Substitutions in a nanobody against a bacterial EthD family reductase

Target, an EthD family reductase: MGNYTMVVFTSPVEGREDDYNDWYDNQHLGDVIAAAGFDRAERLRLTDIGTPTAGLHRYLALYQVETDDPESAWKGLLAAAGTDAMPMSDAIDLEKSSIGLFETITERRADR

Starting nanobody: EVQLVESGGGLVQAGGSLRLSCVASGIDLVKLTMAWYRQPPGNERDWVATIFGHATDYADSVKGRFTVSRDNAKNTLYLQMNSLEPEDTATYYCWDKSNEIWGQGTLVTVSS

Predicted structure:
Amino acid sequence: MGNYTMVVFTSPVEGREDDYNDWYDNQHLGDVIAAAGFDRAERLRLTDIGTPTAGLHRYLALYQVETDDPESAWKGLLAAAGTDAMPMSDAIDLEKSSIGLFETITERRADR
Amino acid sequence: EVQLVESGGGLVQAGGSLRLSCVASGIDLVKLTMAWYRQPPGNERDWVATIFGHATDYADSVKGRFTVSRDNAKNTLYLQMNSLEPEDTATYYCWDKSNEIWGQGTLVTVSS
């Protein structure tokens, strides 16, 4: 049993950012959760704080799951992508995407 | 009209390598879930690998030996096959999952 985070950097097609965010927020996150069995997801937008490294994507999605079978989550994602279970928007630029499944190896919380 | 044309098949000795190509016309591969399948002589088609964006997945029998990739500038899907075994002998097909379109296939024969 372990804790895993799927890390997905993506970008909108030029001129399609509003459509991309609407689709992602209101449909795609839920579809990915259902397809791969993730427990929760969040979307993040890159800030200009701290002079971000050149070439970073402006948007990031994190999907988290506790499982003893992380490979099943990955297979579920790929089985659903591009089907009725996970319709894809043409507002996302898949060429400019990066994805990986990370395992939590250390966790620490603030003393509060 | 969407067309998928495979090439790169041939005769190779066990332990050898081949790289298959699937050239698409009429559609952009980058936006699709694409797969490789193979049909051994006298058998049904078996799934080999899937690619969606930068996410990939492989059948257990080929994991670590085969690599699927895409060249967006050439609108071409690749299958790099290393450490080939006689049981890899099959006609290999690329498949567009979104439109349910198959290529014509390319024959790979692995001799002992």

The site combines the target's helical Glu71, Trp74, Lys75, Leu78 and Ala79, loop residues from Ala81 to Ser97, and Ile99 on a strand. The nanobody lays CDR2 across it, flanked by CDR1, CDR3 and some framework residues. Numbering is sequential along each chain and follows no antibody scheme. All structures and outcomes here come from a structural model, so they are plausible predictions that no experiment has checked.

1. F52I/T56I/D57E/S98Y is predicted to be strongly deleterious. In the starting binder, Phe52 rests against the target's Ala81, Met88 and Leu94, the Thr56 backbone hydrogen-bonds to Trp74, and Asp57 forms a salt bridge with Lys75. The variant has no reliable pose, so the damage cannot be traced to one substitution.

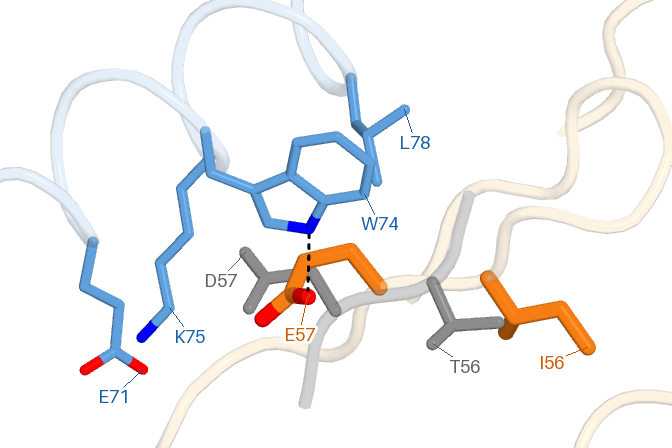
D57E and T56I beside target Glu71, Trp74, Lys75 and Leu78, with old side chains gray, new ones orange and target residues blue. Each close-up shows one of several predicted models, with close polar atoms joined by dashes; some don't hold up in repeat predictions, and the text doesn't count them.

2. K31D/F52A/G53T/D57E is predicted to bind far more weakly than the starting design, and its placement is uncertain. The binder's Lys31 and Gly53 only graze target Leu94. Losing the Phe52 ring may matter more, since alanine cannot cover the same hydrophobic surface.

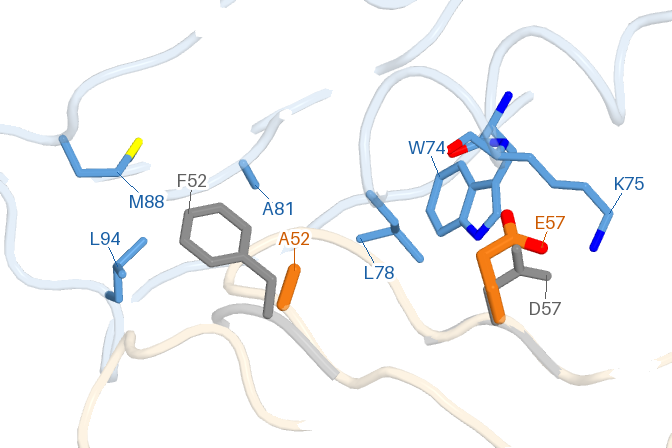
D57E and F52A, superimposed on the earlier pose, with target Trp74, Lys75, Leu78, Ala81, Met88 and Leu94.

3. T33Y/T50F/A55L/D57W is expected to be highly deleterious, with no dependable pose. Every substitution adds bulk. The binder's Ala55 already fits against target Trp74, Leu78 and Ile99, and its Thr33 hydrogen-bonds to the Ala81 backbone, so crowding is a reasonable guess.

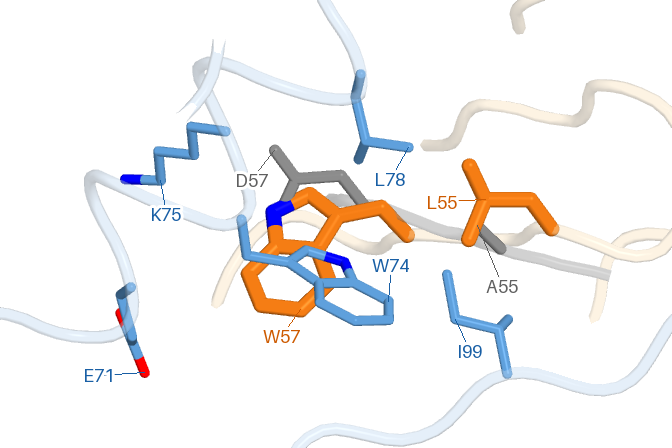
D57W and A55L near target Glu71, Trp74, Lys75, Leu78 and Ile99.

4. D57H/K97Q/S98Y is predicted to bind more weakly. The binder's His57 hydrogen-bonds to target Glu71, relieving a like-charge pairing but giving up the Lys75 salt bridge. Its Gln97 bonds to the target backbone at Leu78 and Ala79, and Tyr98 reaches Thr83 and Asp84, while Val30 loses contact with Glu95. The new hydrogen bonds apparently do not repay the losses.

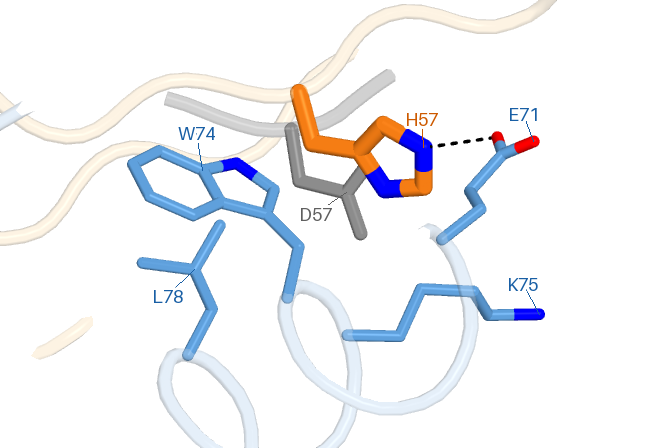
D57H among target Glu71, Trp74, Lys75 and Leu78.

5. For T33E/G53Y/T56I, the prediction is much weaker binding and no settled pose. Glutamate at binder position 33 cannot donate threonine's hydrogen bond to the target's Ala81 backbone, and tyrosine may not fit where glycine lay beside Leu94.

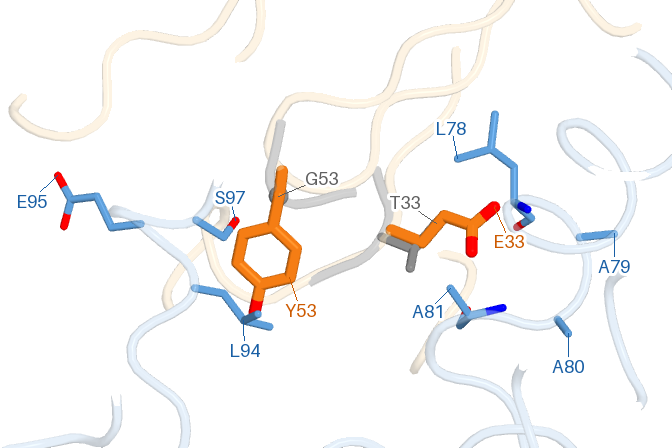
T33E and G53Y with target Leu78 to Ala81, Leu94, Glu95 and Ser97.

6. V30R/F52L/A55K/T56S is predicted to be severely deleterious. Arginine at binder position 30 could in principle pair with target Glu95, but no trustworthy pose emerges. The binder's Lys55 would bring a long, charged side chain against the nonpolar Trp74, Leu78 and Ile99 of the target, a likely mismatch.

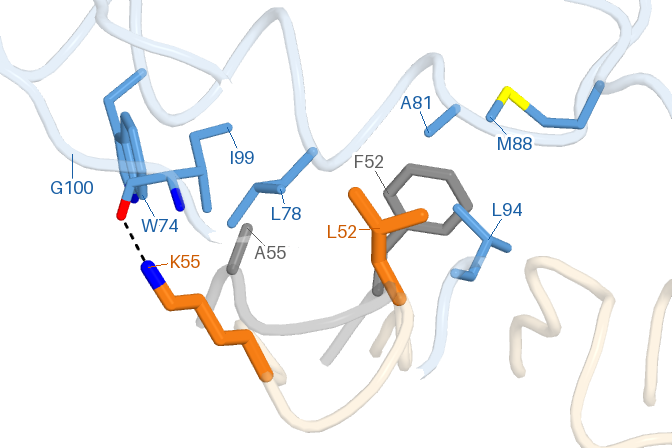
F52L and A55K near target Trp74, Leu78, Ala81, Met88, Leu94 and Ile99.

7. With F52L/T56N/D57Q/S98D, predicted binding is far weaker and the pose is unresolved. The binder loses both its aromatic ring against target Met88 and Leu94 and its charged partner for Lys75. Either loss could contribute.

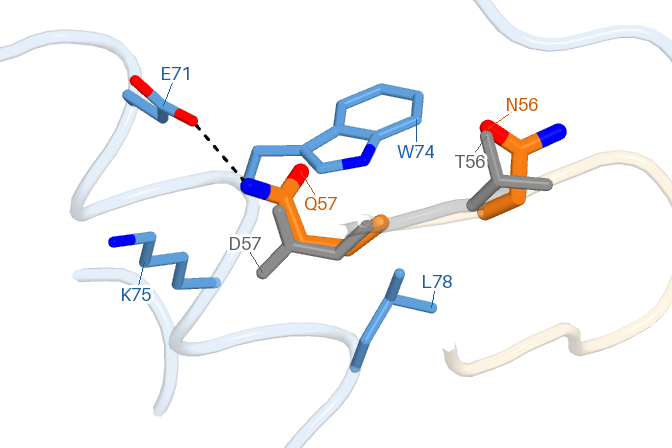
D57Q and T56N beside target Glu71, Trp74, Lys75 and Leu78.

8. T50G/H54L/T56L is predicted to be strongly deleterious, and the model cannot place it reliably. The binder's His54 lies against target Ser97 and hydrogen-bonds to the Glu95 backbone, which a leucine side chain cannot do. Its Thr56 bonds through the backbone, so any effect there may concern loop shape.

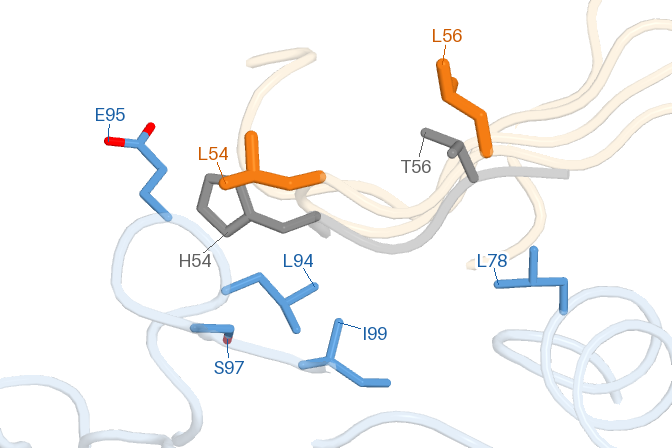
H54L and T56L with target Leu78, Leu94, Glu95, Ser97 and Ile99.

9. D57I/Y58S/K97P is expected to bind much more weakly, again without a clear pose. The substitutions remove the salt bridge to target Lys75 and the binder's Lys97 side chain, which hydrogen-bonds to the target's Ala79 backbone. Proline might also distort CDR3.

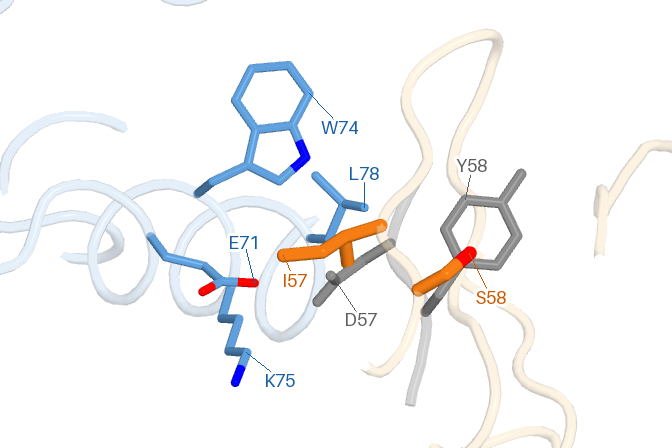
D57I and Y58S near target Glu71, Trp74, Lys75 and Leu78.

10. V30I/K31L/K97V/S98D is predicted to be beneficial and becomes the best design so far. The binder's Ile30 stays against target Glu95, while Leu31 and Asp98 touch the target only lightly. Its Val97 gives up the Ala79 hydrogen bond but meets Gly82, and Thr33 now nestles against Ala81. A closer fit to this loop may help, though the contacts do not clearly explain the gain.

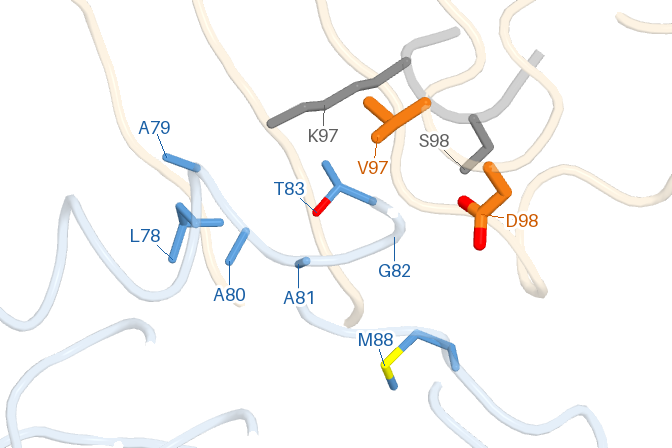
K97V and S98D beside target Leu78 to Thr83 and Met88.

11. Made on this new background, F52I/H54N/D57L is predicted to bind far more weakly and has no convincing pose. It alters the binder's contacts with target Met88 and Leu94, the Glu95 backbone and Lys75 all at once. Keeping position 52 hydrophobic and position 54 polar is not enough in this combination.

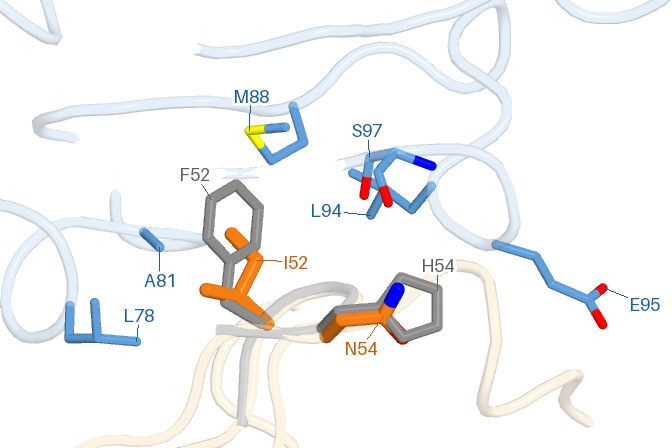
H54N and F52I, superimposed on the earlier pose, with target Leu78, Ala81, Met88, Leu94, Glu95 and Ser97.

12. F52L/H54D/D57Y/D98H is predicted to be highly deleterious, its pose undetermined. The same CDR2 positions change. Aspartate at binder position 54 would be a poor donor to the target's Glu95 backbone, and tyrosine at 57 offers Lys75 no opposite charge.

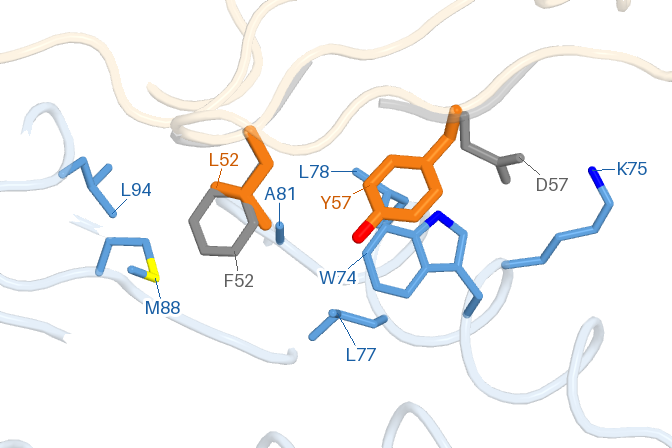
D57Y and F52L, superimposed on the earlier pose, with target Trp74, Lys75, Leu78, Ala81, Met88 and Leu94.

13. Much weaker binding is predicted for T33D/T50V/F52K/D98N, which also lacks a reliable pose. The binder's Thr33 and Phe52 both lie against target Ala81, and Phe52 also covers Met88 and Leu94. Burying charges on this nonpolar surface is probably costly.

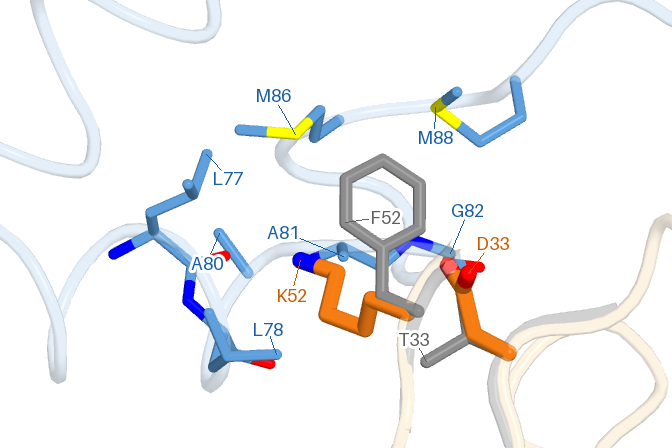
F52K and T33D, superimposed on the earlier pose, with target Leu78, Ala81, Gly82, Met86 and Met88.

14. L31K/V97K/D98N is predicted to bind more tightly and is carried forward, along with Ile30. The binder's restored Lys97 now hydrogen-bonds to the target backbone at Leu78, Ala79 and Ala81, plausibly because its positive charge suits the carbonyls exposed at a helix end. Binder Thr33 gains a bond to the Gly82 backbone, and Phe52 reaches Met86. Lys31 makes no lasting contact and Asn98 only brushes Gly82, so Lys97 is the likeliest contributor, though it is not tested alone.

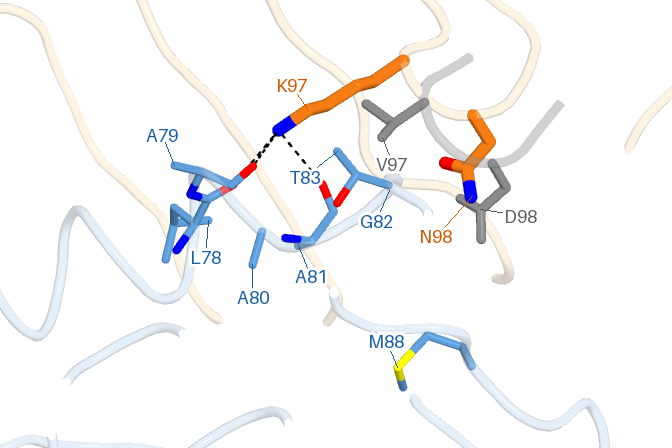
V97K and D98N beside target Leu78 to Thr83 and Met88.

15. I30Y/F52L/H54R is predicted to be strongly deleterious relative to the best design so far. The binder's Tyr30 still meets target Glu95, but Leu52 trades Ala81 and Met86 for Leu78, and Arg54 loses histidine's bonds to the Glu95 and Ser97 backbone. Contacts with target Ala81, Gly82 and Ile99 also slip elsewhere. A new salt bridge from binder Arg70 to Glu95 does not appear to compensate.

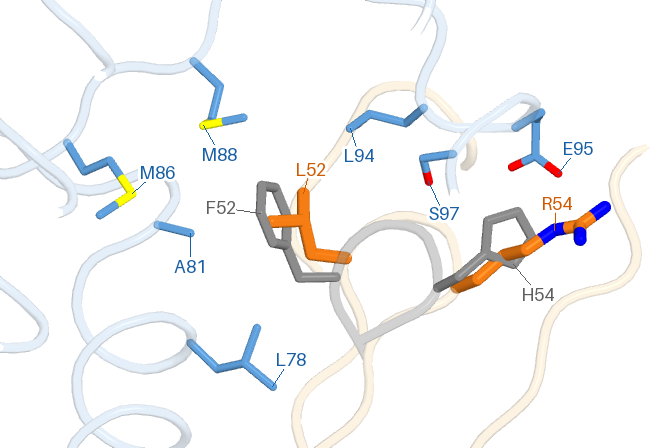
F52L and H54R with target Leu78, Ala81, Met86, Met88, Leu94, Glu95 and Ser97.

16. K31L/L32S/D57F is expected to bind more weakly. The nanobody adopts a different pose, with its Phe57 against target Met88, Ile92 and Leu94, its Leu31 by Trp74 and Leu78, and its Ser32 making no persistent contact. The lost salt bridge to Lys75 may have helped to hold the earlier orientation.

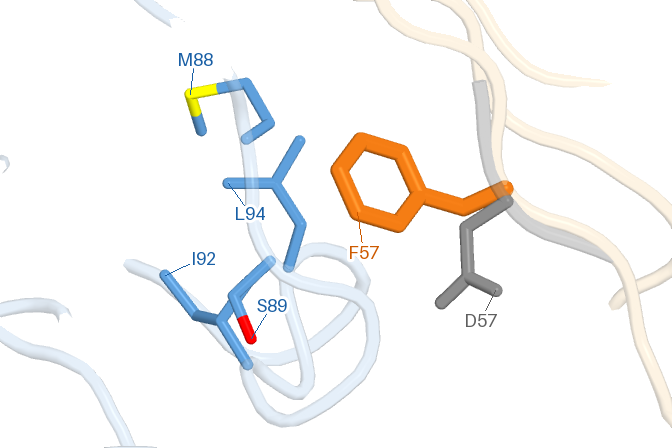
D57F, with the old binder superimposed on the variant, near target Met88, Ser89, Ile92 and Leu94.

17. I30V/T50I/A55S/N98S is predicted to be severely deleterious, leaving no credible pose. Binder positions 30 and 98 merely return to starting residues that supported a pose, which points toward the other substitutions. Isoleucine may crowd target Leu78, and serine puts a hydroxyl against nonpolar Trp74, Leu78 and Ile99.

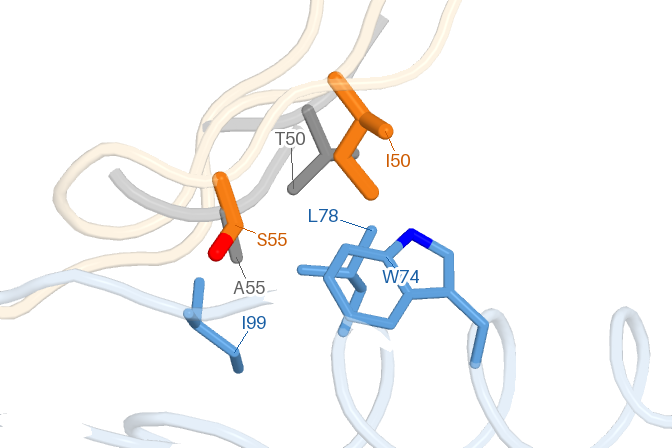
A55S and T50I near target Trp74, Leu78 and Ile99.

The best design overall comes from round 14. It differs from the start only by V30I/S98N, yet is predicted to bind far more tightly, with a confidently modelled interface. The modest direct contacts of those two residues do not explain the size of the gain.

Final nanobody: EVQLVESGGGLVQAGGSLRLSCVASGIDLIKLTMAWYRQPPGNERDWVATIFGHATDYADSVKGRFTVSRDNAKNTLYLQMNSLEPEDTATYYCWDKNNEIWGQGTLVTVSS

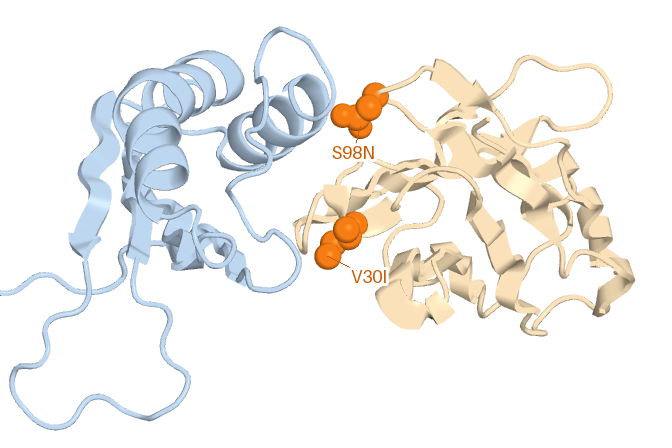
The final complex, with the target pale blue, the binder pale orange and side chains that differ from the start as orange spheres.

The predictions favor a binder that keeps its CDR2 chemistry, although substitutions always came in groups and each preference is an inference. Position 52 appears to need an aromatic ring for the target's Ala81, Met86, Met88 and Leu94, and position 55 a small nonpolar side chain for Trp74, Leu78 and Ile99. Binder His54 supplies hydrogen bonds to the target's Glu95 and Ser97 backbone, the Thr56 backbone bonds to Trp74, and Asp57 pairs with Lys75 despite the nearby Glu71.

Around this core, the predictions favor compact threonines at binder positions 33 and 50, isoleucine at 30 against target Glu95, asparagine at 98, and lysine at 97 for the target backbone at the helix end, though valine is tolerated there. The framework adds Lys63 opposite target Glu71 and Asn72 against Glu95. The changes to avoid are extra bulk in CDR2, charge against the hydrophobic patches, and loss of the Phe52 ring or the Asp57 salt bridge.